The starting design is a 70-residue helical minibinder that sits against a bacterial DUF302 domain-containing protein.

Target: MRHWLLSIFALVLFIPAAHAADNGLVTIKSAHSVPVTINRLEAMLRKKGMTIFARVDHQRGAKKVKLSLRPTTLLIFGNPRLGTPLMQCKQTVGIDLPQKILAWEDAKGQVWLTYNDPQYLAERHGLGTCGAAVVRKMSMALHHFAEAAAGH

Starting binder: DYEQRFRDFLRPRLSDELYDRIFNGDGAGLSAAEQAELDAAALRAFDDPEFDRLENHPDSDIFWDFFLRY

Predicted complex (target, then binder):
């Protein structure tokens, strides 16, 4: 008698690959208010020769249209010496540049800084190893500036 | 002194020509070939414990000036 019971119990454990940050965001706590955090960040970036392209006060924007938003401010900054090599790898990286850091207050009054992980952006645009040194430099620089602005 | 420690870290990792361009040059930007050499050296250096100590040093202003310039 042939045993025809191929027990195909493939429990396919879809183990999500541990290869990326879940949403590509890095978030740290700030010891300061949103305005103080952003002022500290801007001052350090200017001292290090970075260009400040924009400061977007989302709370003020919400107020203009009579909506409520807790303090939320985006700082957009860059240096073409760092951004250009990544766009030379893939021009589409330019949709995610210049770099930016968001300071925001949660419902419990805790202030946070959030920025895009440059490694996540490299993966999004399929850079492979192209620009790897610059990706690592951006990650280190964003972490450094965010920690210092946070009071760390 | 911190600047000497930073220079001593980089010196064996760069060609003599590139080291001289960076520390004794006129401040002109690097050529594409010079930048590629520096990037390769940086990739090899990022995991060195001394690199981490230089990055996180209280007097690391020169490190960040260099790091963001090149």

Binder helices 3, 4 and 5 cover a helical stretch of the target running from Ala132 to Phe145. The binder's Phe46, Phe51, Trp64 and Phe67 gather around target Met140, while its Asp39, Asp47, Asp61 and Asp65 pair with the target's Lys137, Arg136 and Lys48. All structures and effects of edits here come from computer prediction, not measurement. Each mutant is compared with the parent, meaning the best design so far.

L68Y gives a loss in predicted affinity. In helix 5, Leu68 packs against target Lys48 and Phe145 and makes a backbone hydrogen bond to Asn79. Tyrosine reaches further, to Met50, Ala141 and His144, but the Asn79 bond goes, and binder Trp64 leaves Ala141. The ring may be too bulky to seat comfortably.

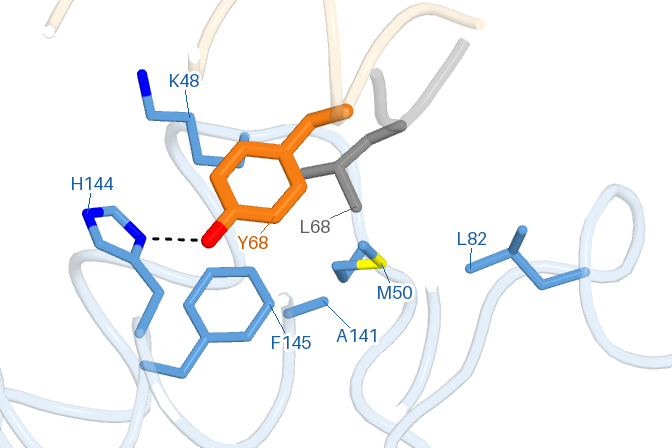
L68Y, with the old side chain gray, the new one orange and target residues blue, including Lys48, Met50, His144 and Phe145. Dashes in these pictures mark polar contacts in a single prediction; the text counts only contacts that most of the models share.

Next to the parent, the F67L mutant is predicted to bind better. Leucine keeps this helix 5 position against target Lys137 and Met140 and adds Ala141. A smaller aliphatic side chain probably fits the helix surface more easily than a flat ring. This becomes the parent.

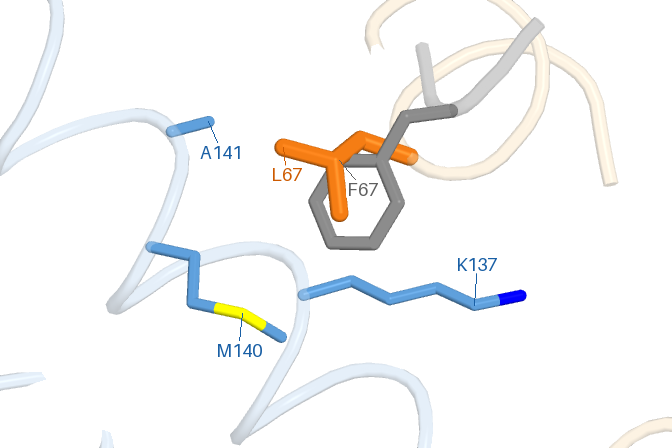
F67L beside target Lys137, Met140 and Ala141.

D39A with P58S is expected to make a much looser binder. In the parent, Asp39 in helix 3 rests on target Ala133, and the loop residue Pro58 on His144. The mutant has no reliable docked structure. Losing a charge or loosening the loop could each matter, and this pair cannot separate them.

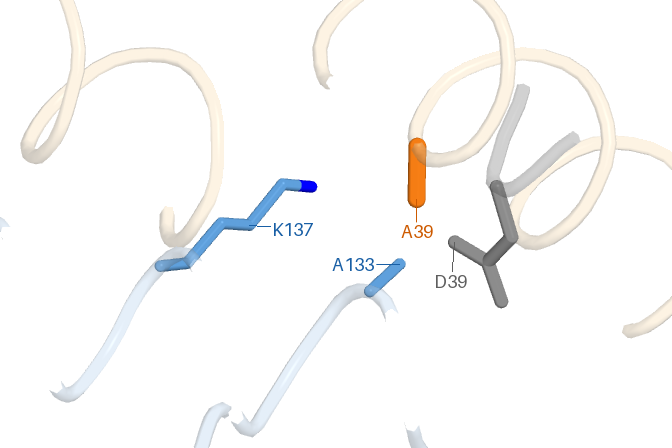
D39A overlaid on the parent's pose, near target Ala133 and Lys137.

The D61Y mutant binds far worse, according to the prediction. In this parent, Asp61 of helix 5 only grazes target Lys48, and so does tyrosine. Elsewhere, binder Glu55 leaves Met140 and Asp39 regains a salt bridge to Lys137. These shifts hardly explain the drop, though removing an acid near a lysine may contribute.

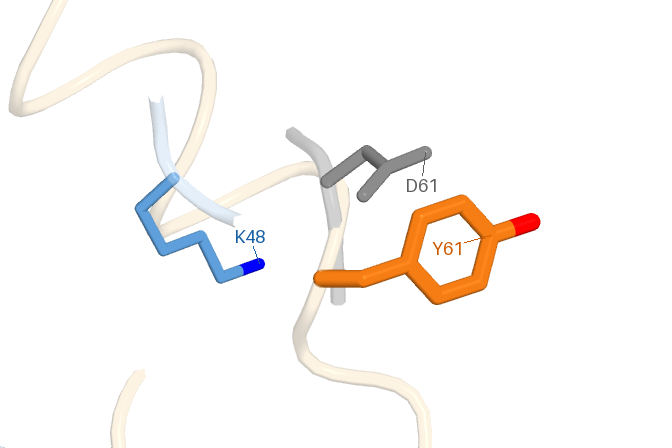
D61Y next to target Lys48.

The computed effect of D39G on binding is a large reduction. With the side chain that rested on target Ala133 gone, no dependable pose emerges. Glycine can destabilize a helix, but helix-friendly alanine also fared badly, albeit alongside P58S. The common loss is the acid near target Lys137, which is a plausible cause.

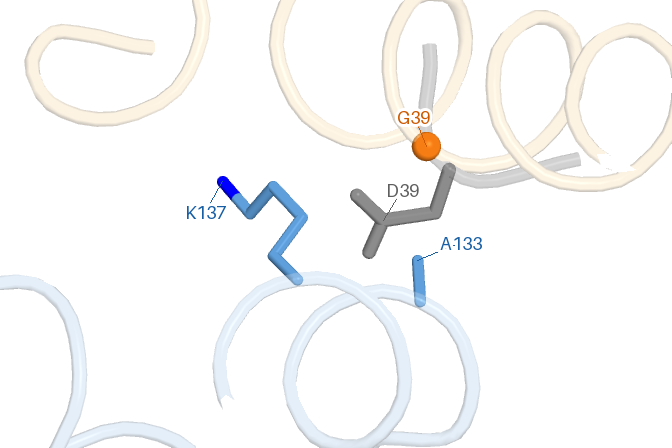
D39G near target Ala133 and Lys137.

E55K brings a large gain in predicted affinity. Glu55, in helix 4, lies against target Met140 and His144 and hydrogen-bonds to the histidine. Lysine keeps only Met140, and binder Phe46 loses its backbone bond to Arg136, so the contacts don't account for the gain. Perhaps a positive charge eases repulsion within this very acidic binder. The edit is carried forward.

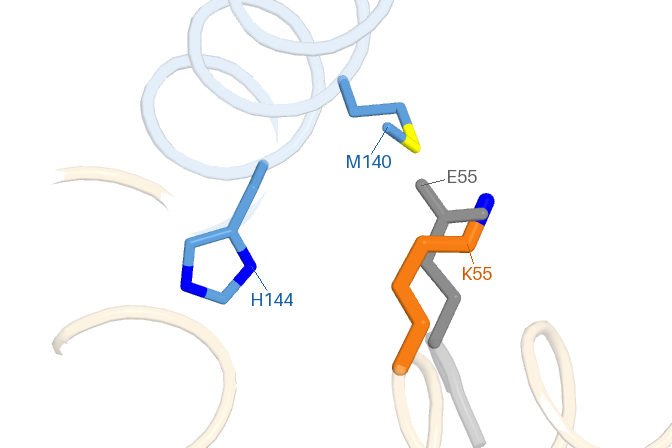
E55K with target Met140 and His144.

The mutant combining F46Y and Y70L is expected to bind far worse than the parent. Phe46 in helix 3 spans target Ala133, Arg136, Lys137 and Met140, and tyrosine loses Lys137. At the binder's tail, Leu70 keeps the backbone bond to Lys137, while Leu68 loses its bond to Asn79. The added hydroxyl may fit poorly, but either edit could be responsible.

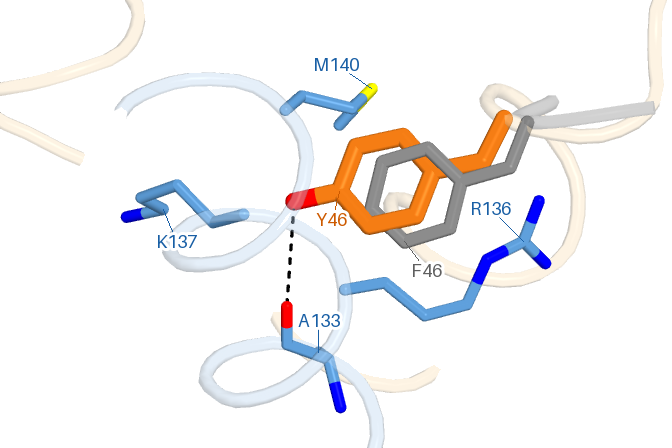
F46Y among target Ala133, Arg136, Lys137 and Met140.

W64R plus L68W is predicted to weaken binding greatly, and the complex cannot be placed with confidence. Trp64 had covered target Met140 and His144, with Leu68 against Lys48 and Phe145. One edit puts a positive charge on a largely nonpolar patch and the other adds considerable bulk, so both are suspects.

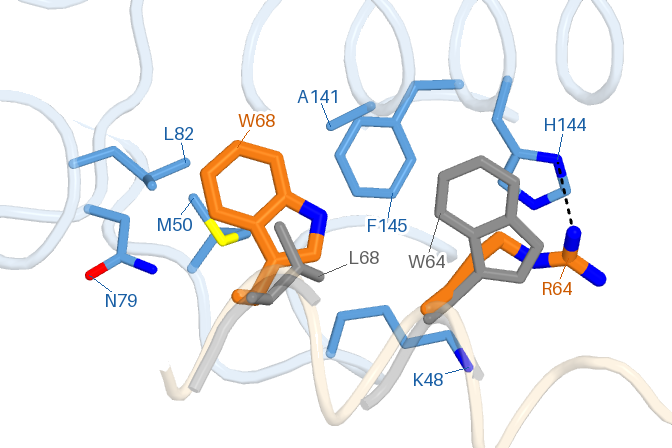
L68W and W64R, with target residues including Lys48, Met50, His144 and Phe145.

The D65N mutant is expected to bind far worse. Asp65 in helix 5 forms a salt bridge with target Lys48, whereas the similarly sized but neutral asparagine holds no lasting contact. Binder Lys55 and Phe63 pick up His144, but Phe46, Trp64 and Leu68 each lose some packing. The charge seems to anchor this helix.

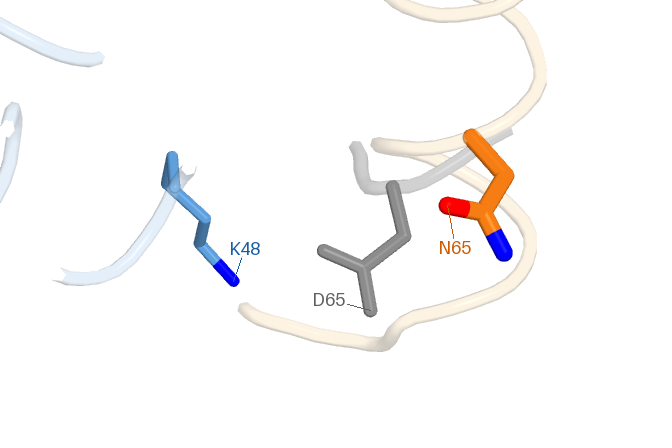
D65N beside target Lys48.

The modelled effect of Y70F is a large reduction in binding. The terminal residue keeps its backbone bond to target Lys137, and binder Trp64 even gains Ala141, so the contacts offer no explanation. Both replacements tried here remove the hydroxyl, which may matter, although only this mutant tests that alone.

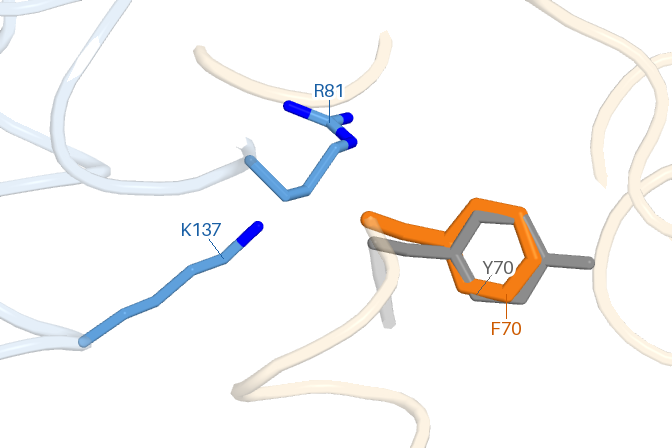
Y70F with target Arg81 and Lys137.

K55F gives a large loss in predicted affinity. Phenylalanine touches target Met140 just as lysine does, and binder Trp64 gains Ala141. However, Phe46 comes off Ala133, and Leu68 loses both Phe145 and Asn79. Since lysine outperforms both an acid and an aromatic here, its charge or flexibility probably counts for more than the Met140 contact itself.

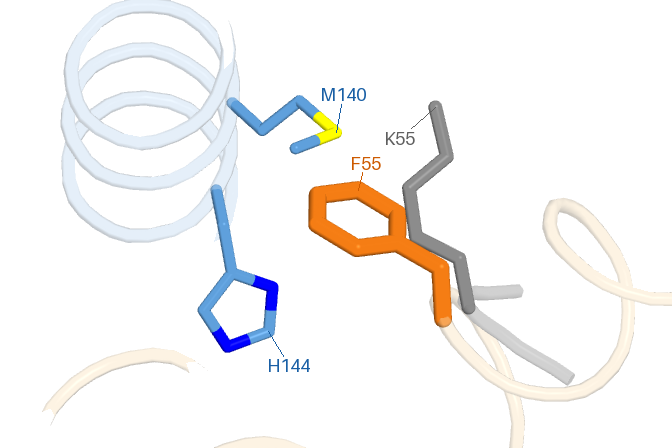
K55F near target Met140 and His144.

With A42Y and L67I together, the binder is predicted to bind better than the parent. Ala42 in helix 3 has no persistent target contact, while tyrosine reaches Lys137. Leu67 touches only Lys137 in this parent, and isoleucine covers Met140 too. Binder Trp64 also gains Ala141. Both edits plausibly improve packing, and they go forward together with the credit undivided.

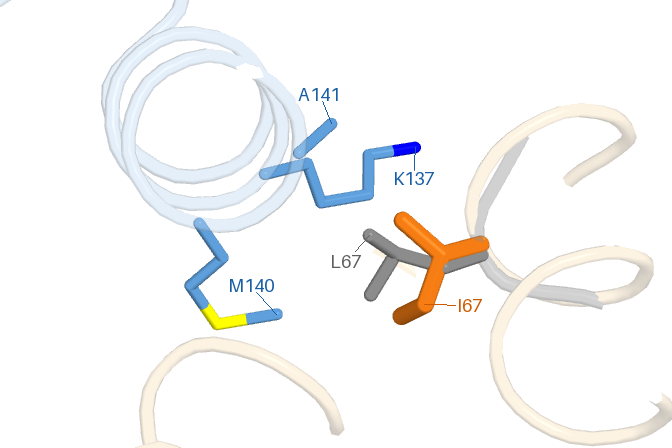
L67I against target Lys137, Met140 and Ala141.

Y42D is expected to make a looser binder. Aspartate stays against target Lys137 and adds a salt bridge, but binder Ile67 loses Met140. A ring lying along the lysine's hydrocarbon stem may be worth more than an exposed ion pair, so an acid does not automatically help beside a target lysine.

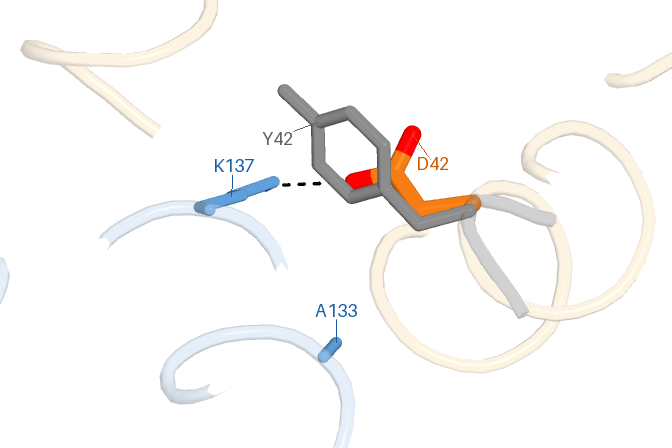
Y42D beside target Ala133 and Lys137.

The L43F mutant is predicted to bind worse. Leucine and phenylalanine at this helix 3 position both rest on target Ala132 and Ala133. The unchanged contacts say little, but two alanines likely present a shallow surface with nothing extra for a ring to fill.

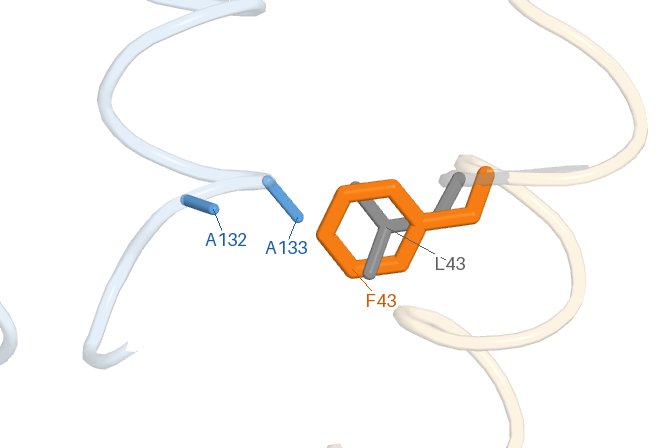
L43F over target Ala132 and Ala133.

The predicted effect of F46T with L68F is a large reduction in binding. Threonine hydrogen-bonds to target Arg136 but gives up Ala133, Lys137 and Met140, and binder Asp47 loses its salt bridge to Arg136. Binder Tyr42 spreads onto Ala133, Arg136 and Met140, while Phe68 adds Met50, Leu82 and Ala141. These additions evidently don't compensate, though the cost cannot be assigned to one edit.

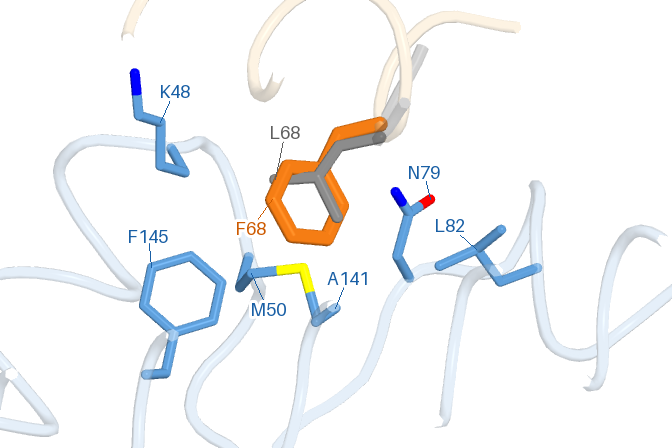
L68F among target Lys48, Met50, Asn79, Leu82, Ala141 and Phe145.

F63Q with L68E gives a large loss in predicted affinity and no trustworthy pose. In the parent, Phe63 of helix 5 lies on target Met140, and Leu68 on Lys48 and Phe145. Both edits replace nonpolar packing with polar groups that are costly to bury, and either could be enough to explain the result.

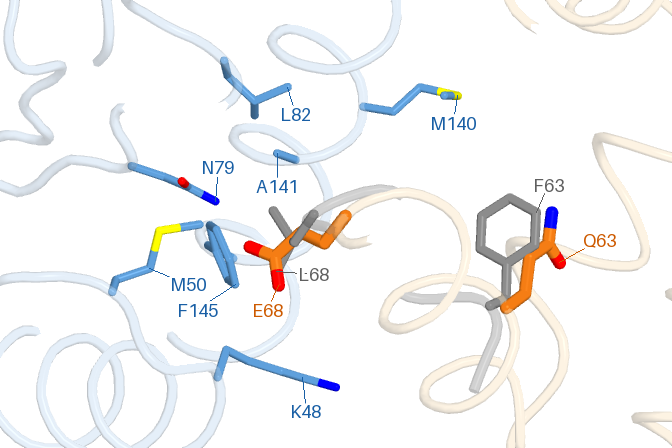
L68E and F63Q, with target residues including Lys48, Met140 and Phe145.

Next to the parent, the mutant carrying F63N and R69E is expected to bind far worse, again without a settled pose. Asparagine removes the ring that met target Met140. Arg69 bonds to target Arg81 through its backbone, which glutamate could in principle preserve. Losing Phe63 is common to this mutant and the previous one, but it is never tested alone.

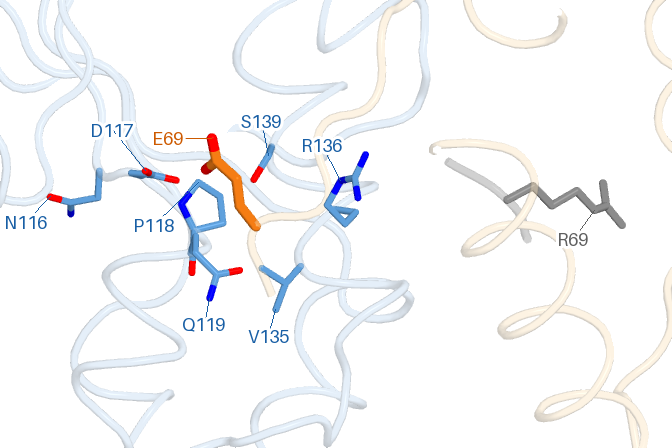
R69E overlaid on the parent's pose, with target residues including Asn116, Asp117, Gln119 and Arg136.

L68Y, now made on the current parent, is predicted to give a looser binder. Tyrosine keeps target Lys48 and Phe145, adds Met50 and Ala141, and this time retains the backbone bond to Asn79. Loss of that bond therefore cannot explain both L68Y results. A poorer fit for the larger ring remains the likelier reading.

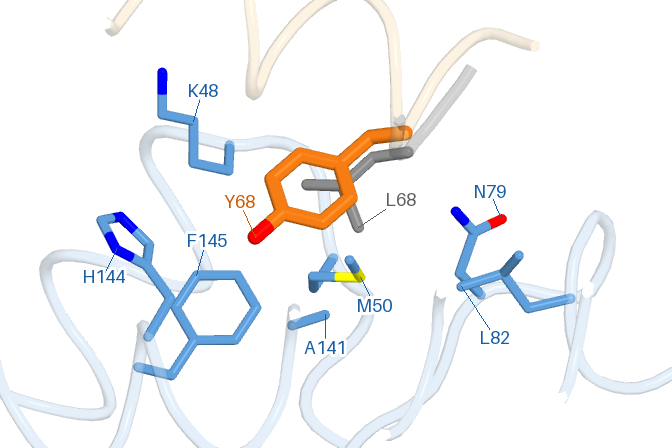
L68Y with target residues including Lys48, Met50, Asn79 and Phe145.

The best design overall carries A42Y, E55K and F67I, the last reached by way of leucine. It is predicted to bind far better than the start, with a confidently modelled interface.

Final binder: DYEQRFRDFLRPRLSDELYDRIFNGDGAGLSAAEQAELDAAYLRAFDDPEFDRLKNHPDSDIFWDFILRY

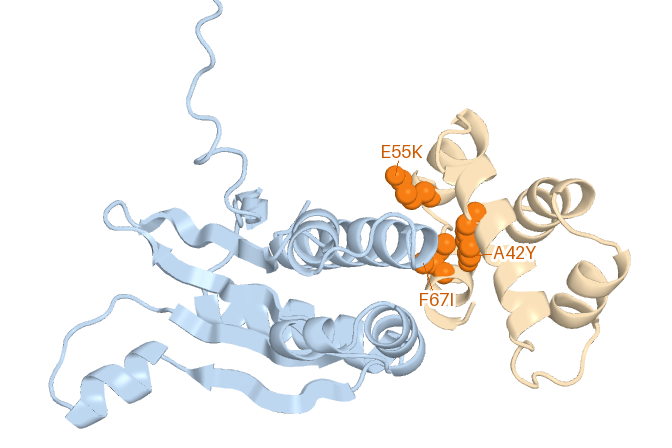
The final complex, with the target pale blue, the binder pale orange and side chains that differ from the start as orange spheres.

For this target, the predictions favor a nonpolar cluster around its Met140, supplied by binder Phe46, Phe51, Phe63, Trp64 and Ile67. Evidence for keeping Phe46, Phe63 and Trp64 comes from paired edits, and Phe51 is untested. They favor medium aliphatic side chains at binder position 43 over target Ala132 and Ala133, at 67 against Lys137 and Met140, and at 68 against Lys48 and Phe145. Tyrosine is preferred at 42 and 70, and lysine at 55.

Around that cluster, the predictions favor keeping binder Asp61 and Asp65 facing target Lys48, and Asp39 near Ala133 and Lys137. Binder Asp47 pairs with Arg136, though it is never varied, and the backbone of residues 68 to 70 bonds to target Asn79, Arg81 and Lys137. They argue against removing the acids at 39, 61 and 65, making the cluster polar, or putting rings at 43, 55, 67 or 68, even where a ring touches more of the target.